The starting design was an 80-residue minibinder that laid two helices and a loop against dihydrofolate reductase. All structures and outcomes here were computed rather than measured, with effects on binding predicted from modelled interfaces.

Target sequence: MEISLIAAIGKNNEIGLDNKLLWRCKEDFDWFKKHTYNKPVVMGRKTYESIGKPLEGRINIVLSRDESYSPHPSVLVLPSVAAVFSELKKYREVMIIGGANVYKQFMPFANRLYLTELEKEFEADSFFPSFVKEDYRECFGEEGTQDVGFKYEFKVYRKKLSKEGQ

Starting design: NDNATVGEITRAELLKLLSENAAEAYAEDRADIEAEYAASQRGEGTMTREEFERLMAELPENFEQDLRRVRRQVDDLFAQ

Predicted complex (target, then binder):
Amino acid sequence: MEISLIAAIGKNNEIGLDNKLLWRCKEDFDWFKKHTYNKPVVMGRKTYESIGKPLEGRINIVLSRDESYSPHPSVLVLPSVAAVFSELKKYREVMIIGGANVYKQFMPFANRLYLTELEKEFEADSFFPSFVKEDYRECFGEEGTQDVGFKYEFKVYRKKLSKEGQ
Amino acid sequence: NDNATVGEITRAELLKLLSENAAEAYAEDRADIEAEYAASQRGEGTMTREEFERLMAELPENFEQDLRRVRRQVDDLFAQ
Repeated sequence: MEISLIAAIGKNNEIGLDNKLLWRCKEDFDWFKKHTYNKPVVMGRKTYESIGKPLEGRINIVLSRDESYSPHPSVLVLPSVAAVFSELKKYREVMIIGGANVYKQFMPFANRLYLTELEKEFEADSFFPSFVKEDYRECFGEEGTQDVGFKYEFKVYRKKLSKEGQ
Repeated sequence: NDNATVGEITRAELLKLLSENAAEAYAEDRADIEAEYAASQRGEGTMTREEFERLMAELPENFEQDLRRVRRQVDDLFAQ
């Protein structure tokens, strides 16, 4: 079972402001759907509530310690990272879709990062976790094609063997 | 809604899952080094035989270090 994070990030790892995404386009929506469809998606409560409904064609998991939280019959609520591993161990790939706190909790276990890298700085109060790029190998890169007023790229990074103490 | 944890993952099961990910990273890192050396032998890269042999010799130690990291991550998750 592999853990993958998927996010669109600004130049300074910006991902959100006031519980809203900083940026949207069709090409990024298609990228997100392509890499999440028919997979488990794990998100925080605030992220789920911002989306407003379960993502179609995906297995929706919300990470919450509130045992009474049951927002939708098709949403599985799990209380911890360990519970996610326990429940989802049969799946080949589990997609972490945000927000900042959920990314931070899963980053230590990440095998792949699917990043839409936006060549722009955004006002933000929410950030993707810092990571050491030398710990990863870029295995896919493609420039975005829509005219959105700045350059953006779709990247996939694979985690390399880790040398502790380095 | 069944809020019972859908089974508990044991320390052994989690260690196995994460160790399998480390083994895959080892295989992929090895394959990347081998491919880069093969490309260099065709004049498409700069890896010398000495560099190749050094990188290949380091992989088993890097893997053992990664397995120790995995054990610490498991211990941290099950800490009380």

At one end of the interface, binder residues Ile9, Leu14, Leu18 and Leu77 covered a hydrophobic patch formed by the target's Val81, Phe85 and Phe109. At the other, the binder's Tyr26, Asn62, Phe63 and Asp66 gathered around target Leu161, while its Glu28, Asp29 and Asp32 formed salt bridges with target arginines.

The first variant changed leucine 17 to isoleucine in helix 1 and aspartate 66 to glutamate in helix 2, and predicted affinity rose. Leu17 had rested against the target's Met1 and Lys89, whereas Ile17 packed against its Phe85. Glu66 stayed on target Leu161 but gave up the packing and hydrogen bond to Ser162. Elsewhere, binder Leu77 picked up target Ala82, and binder Arg72 lost its salt bridge to target Glu164. Fuller coverage of the hydrophobic patch may have outweighed the losses, though neither mutation was tested alone. This became the current lead.

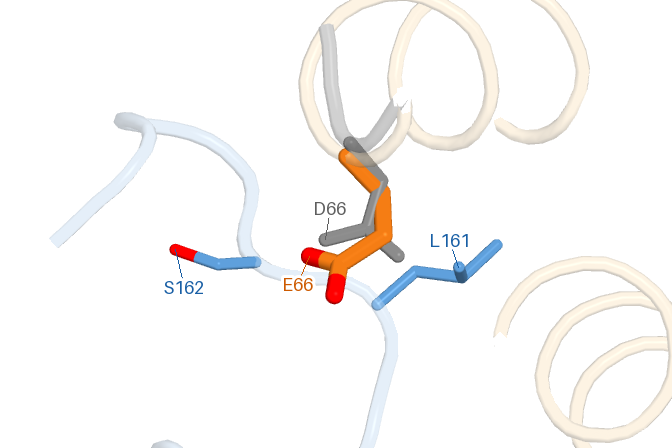
Aspartate 66 to glutamate beside target Leu161 and Ser162, with the old side chain in gray, the new one in orange and target residues in blue. The close-ups each come from a single predicted structure, whose polar contacts are dashed; the text counts only contacts that most of the models share.

Leucine 14 to alanine, paired with leucine 59 to phenylalanine, ranked far worse. In the lead, Leu14 of helix 1 lay against target Phe85, and Leu59 of helix 2 only grazed target Leu161. The variant could not be placed reliably on the target, so its contacts are unknown. Alanine may have been too short to reach Phe85, but the added bulk at 59 could also have contributed.

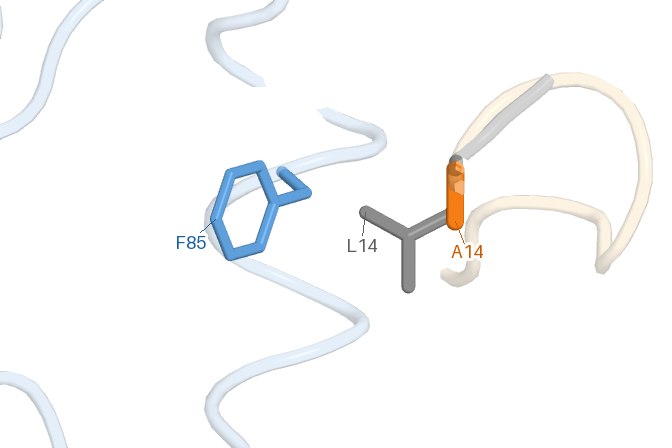
Leucine 14 to alanine near target Phe85, with the variant overlaid on the earlier design's pose.

With leucine 14 to tyrosine and leucine 18 to tyrosine, predicted affinity fell sharply. Both helix 1 leucines had touched target Phe85, and Leu18 also reached target Phe109. No dependable binding mode emerged for the variant. Two larger, hydroxyl-bearing rings a turn apart plausibly crowded this patch, although their separate effects are unknown.

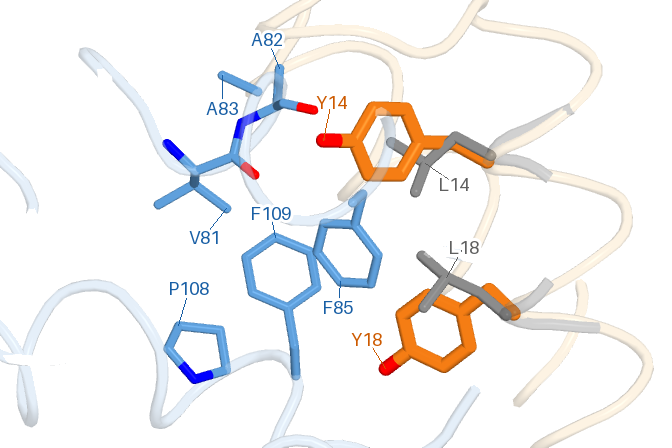
Leucine 14 to tyrosine and leucine 18 to tyrosine, overlaid on the earlier pose, with target Val81, Ala82, Ala83, Phe85, Pro108 and Phe109.

Asparagine 21 to phenylalanine together with glutamine 65 to glutamate was computed to be strongly unfavorable. Asn21 in helix 1 had hydrogen bonded to the backbone of target Met1, while Gln65 in helix 2 brushed the target's Ser162, Lys163 and Glu164. The variant's placement was uncertain. A phenylalanine side chain cannot make that hydrogen bond, which is one possible cause, and a new negative charge near Glu164 is another.

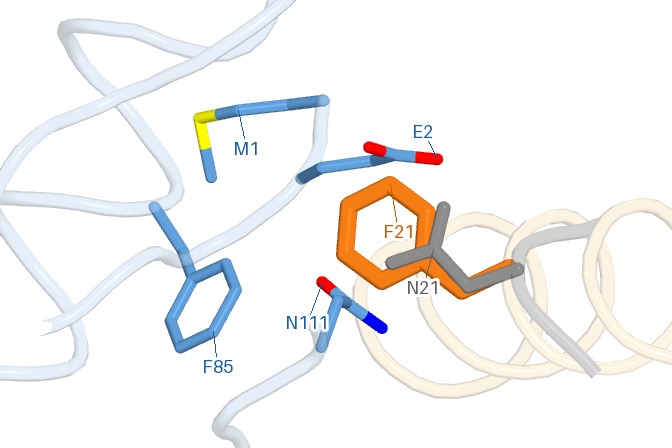
Asparagine 21 to phenylalanine among target Met1, Glu2, Phe85 and Asn111.

Leucine 14 to aspartate, made alone, ranked far worse than the current lead. Where leucine had packed against target Phe85, there was now no trustworthy model of the complex. This tied a loss directly to position 14, probably because a short, charged side chain is costly to bury against an aromatic ring and offers little hydrophobic surface in return.

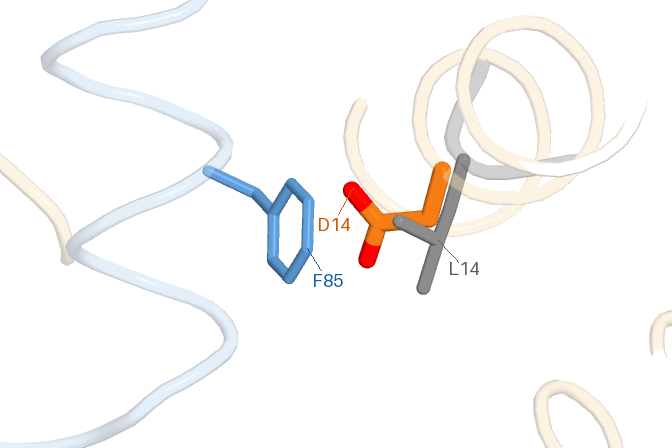
Leucine 14 to aspartate near target Phe85, superimposed on the earlier pose.

Changing arginine 69 to aspartate in helix 2 made predicted affinity fall steeply. Arg69 had sat close to the like charge of target Lys159, so an acid might have looked attractive, but it had also donated a hydrogen bond to the backbone of target Pro108. The variant had no well-defined position on the target. Aspartate lacks both arginine's reach and its donor groups, which may have mattered more than relieving the repulsion.

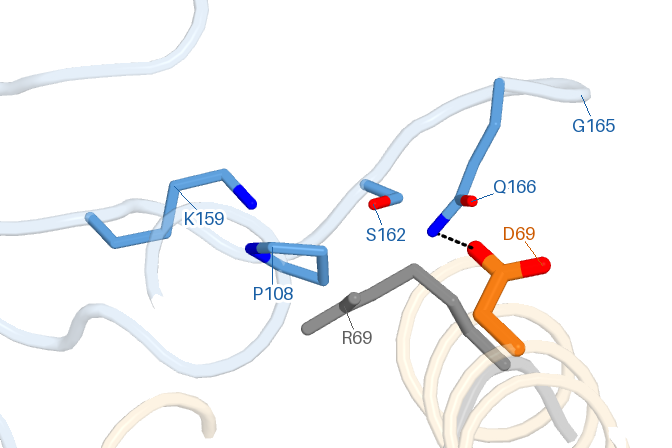
Arginine 69 to aspartate with target Pro108, Lys159, Ser162, Gly165 and Gln166.

Glutamate 8 to leucine, in the loop before helix 1, left predicted affinity essentially unchanged. Both residues made only glancing contact with target Ser86, and binder Ile9 lost its packing against target Ala82. The side chain at 8 seemed to contribute little, and the mutation was not kept.

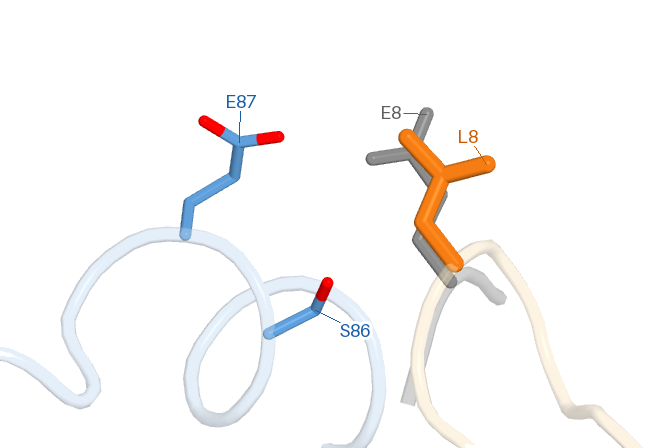
Glutamate 8 to leucine beside target Ser86 and Glu87.

Glutamate 58 to tryptophan, in helix 2, was computed to be highly unfavorable. Glu58 had no consistent contact with the target in the lead, yet the variant could not be positioned with confidence. The contacts do not explain this result.

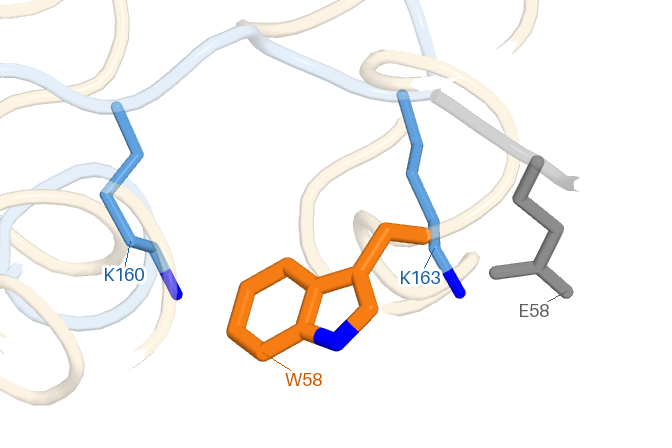
Glutamate 58 to tryptophan near target Lys160 and Lys163, overlaid on the earlier pose.

Combining leucine 14 to alanine with glutamate 58 to tryptophan also ranked far worse. It removed a leucine that had packed against target Phe85 and a glutamate with no regular partner, and gave no reliable complex. Since the tryptophan alone had caused a large drop, this said little about the alanine.

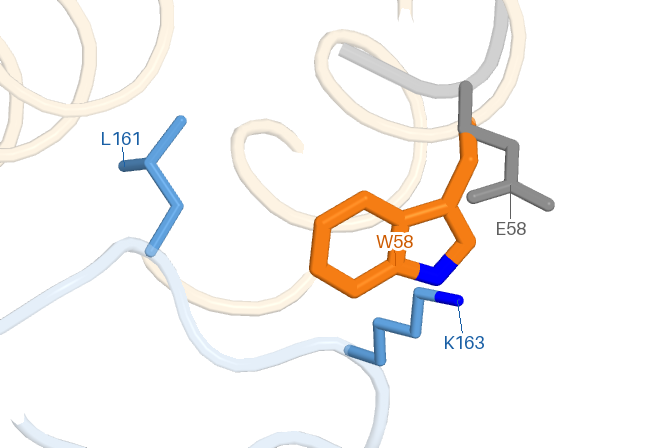
Glutamate 58 to tryptophan in the double variant, laid onto the earlier pose near target Leu161 and Lys163.

For glutamate 58 to serine, predicted affinity again fell a long way. The binding mode was once more unresolved, with no persistent contact of Glu58 to account for it. Because a small polar residue and a large aromatic one both fared badly, losing the glutamate itself, perhaps its charge or its support for the helix, seems a likelier cause than bulk.

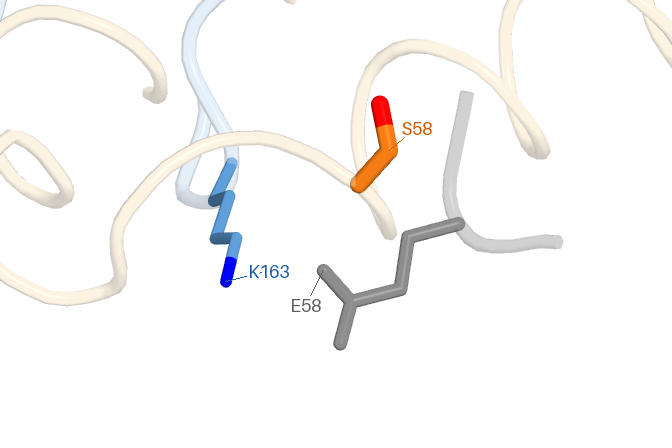
Glutamate 58 to serine near target Lys163, superimposed on the earlier pose.

Glutamate 24 to arginine, in helix 1, ranked better. Glu24 had just reached target Glu2, placing acid beside acid, whereas Arg24 packed against it and formed a salt bridge. Turning a like-charge pair into a complementary one apparently outweighed the loss of the bridge between binder Glu28 and target Arg112. The mutation joined the current lead.

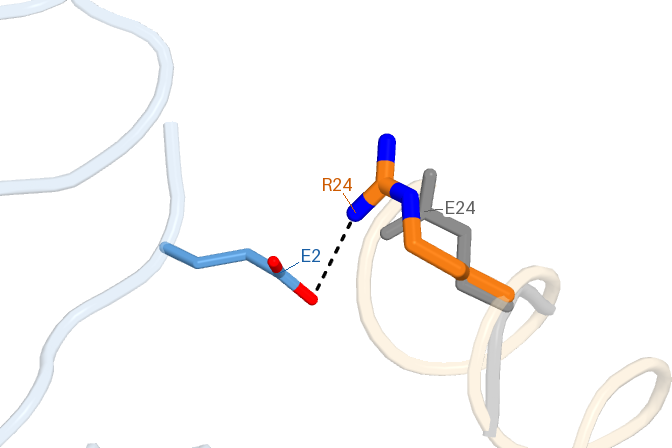
Glutamate 24 to arginine beside target Glu2.

Asparagine 62 to leucine, in helix 2, was computed to be favorable. Asn62 had packed against the target's Leu161 and Lys163, and Leu62 kept both while adding Ser162 between them. A nonpolar side chain probably suited Leu161 and the hydrocarbon part of the lysine better than an amide did, and leucine is also the better helix former. It was carried forward.

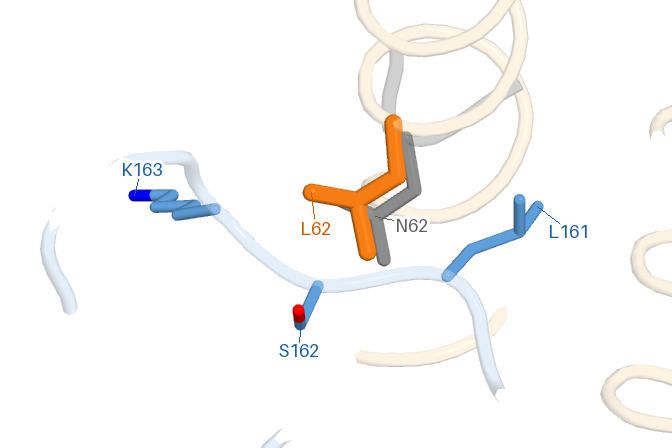
Asparagine 62 to leucine with target Leu161, Ser162 and Lys163.

With glutamate 8 to glycine and phenylalanine 78 to methionine, predicted affinity rose. In the current lead, Glu8 made a backbone hydrogen bond to target Ser86, and Gly8 preserved it. Neither residue at 78, in helix 2, had a lasting contact with the target. The contacts therefore show neither why the pair helped nor which mutation mattered. Both were kept.

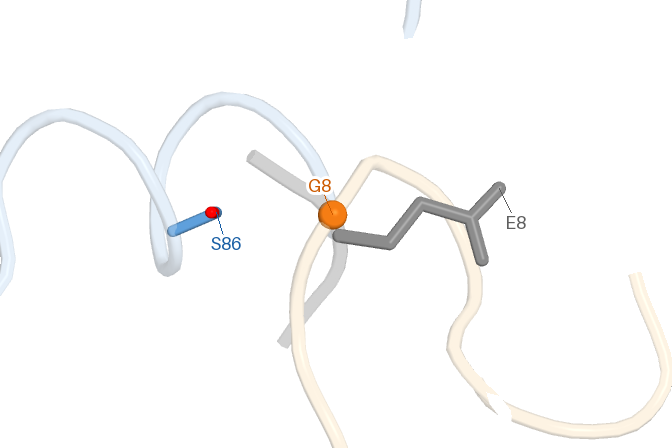
Glutamate 8 to glycine beside target Ser86.

Leucine 14 to tryptophan ranked far worse than the updated lead. Trp14 still touched target Phe85 and added Ala82, and binder Gln65 gained packing against target Lys163. However, binder Gly8 lost its hydrogen bond to target Ser86, and the binder's Ile9 and Leu18 came away from Ala82 and Phe85, respectively. The large ring appears to have made its own contacts at the expense of its neighbors.

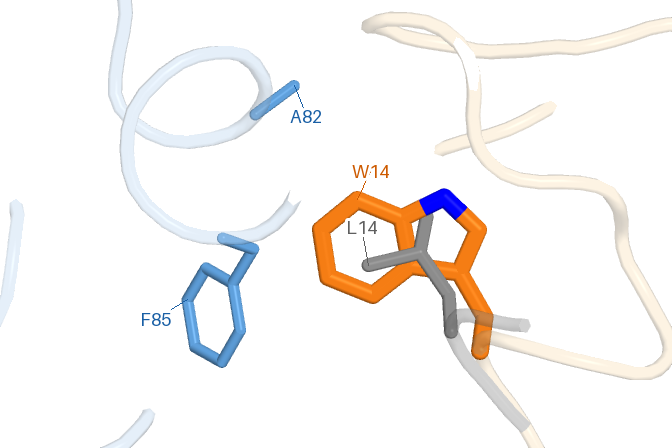
Leucine 14 to tryptophan with target Ala82 and Phe85.

Alanine 22 to glycine in helix 1, together with phenylalanine 63 to leucine in helix 2, was computed to be unfavorable. Position 22 only skimmed target Leu161 before and after, while the packing of Phe63 against Leu161 dwindled to a light touch with Leu63. Thinner coverage of Leu161 could explain the drop, as could glycine loosening the helix. Neither mutation was kept.

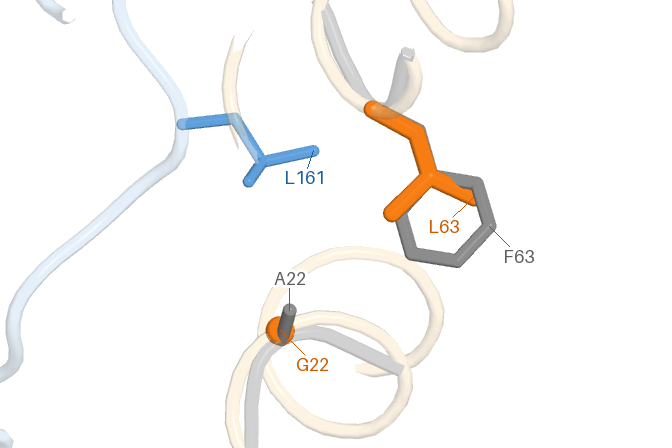
Alanine 22 to glycine and phenylalanine 63 to leucine around target Leu161.

Changing leucine 62 to proline made predicted affinity fall sharply. Pro62 retained contact with the target's Leu161 but lost its Ser162 and Lys163. Further along helix 2, the hydrogen bond from Gln65 and the salt bridge from Arg72, both made to target Glu164 in the current lead, disappeared. Proline lacks a backbone NH and probably distorted the helix, which would explain losses beyond the mutated site.

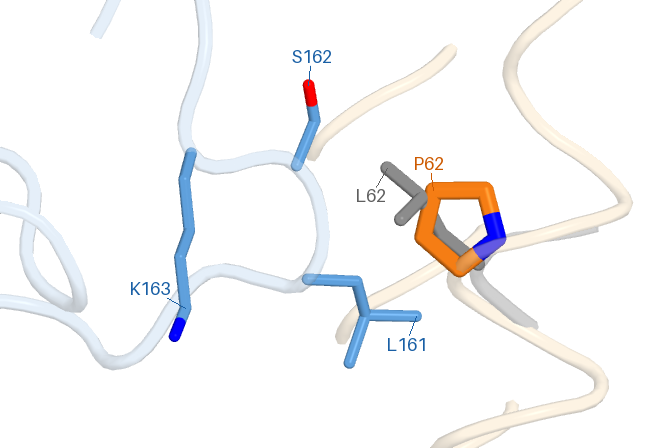
Leucine 62 to proline with target Leu161, Ser162 and Lys163.

The best design overall carried glutamate 8 to glycine, leucine 17 to isoleucine, glutamate 24 to arginine, asparagine 62 to leucine, aspartate 66 to glutamate and phenylalanine 78 to methionine. It ranked far better than the start, and its interface was predicted with confidence.

Final design: NDNATVGGITRAELLKILSENAARAYAEDRADIEAEYAASQRGEGTMTREEFERLMAELPELFEQELRRVRRQVDDLMAQ

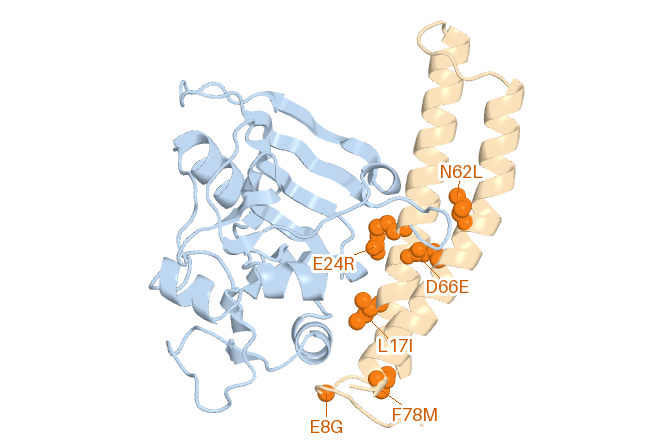
The whole final complex, with the target in pale blue, the binder in pale orange and side chains that differ from the start as orange spheres.

Taken together, the predictions favored a binder that covered two hydrophobic sites closely. On the target's Val81, Phe85 and Phe109 patch, that meant medium-sized aliphatic residues at binder positions 9, 14, 17, 18 and 77, with leucine at 14 ranking well above both aspartate and tryptophan. Around target Leu161, it meant leucine at binder position 62 in an unbroken helix, alongside the rings of Tyr26 and Phe63.

Around those sites, the favored design largely matched the target's charges: Arg24 faced target Glu2, acids at 28, 29 and 32 faced target Arg137 and Arg158, and Arg72 faced target Glu164. The binder's Asn21, Gln65 and Gln73 added hydrogen bonds to the target backbone. The predictions also favored keeping the binder's Arg69 and Glu58, and the latter formed a salt bridge with target Lys163 in the final model, a possible clue to its sensitivity. They argued against charge or extra bulk at position 14, proline at 62, and treating a residue as free to change merely because one model shows it without a partner.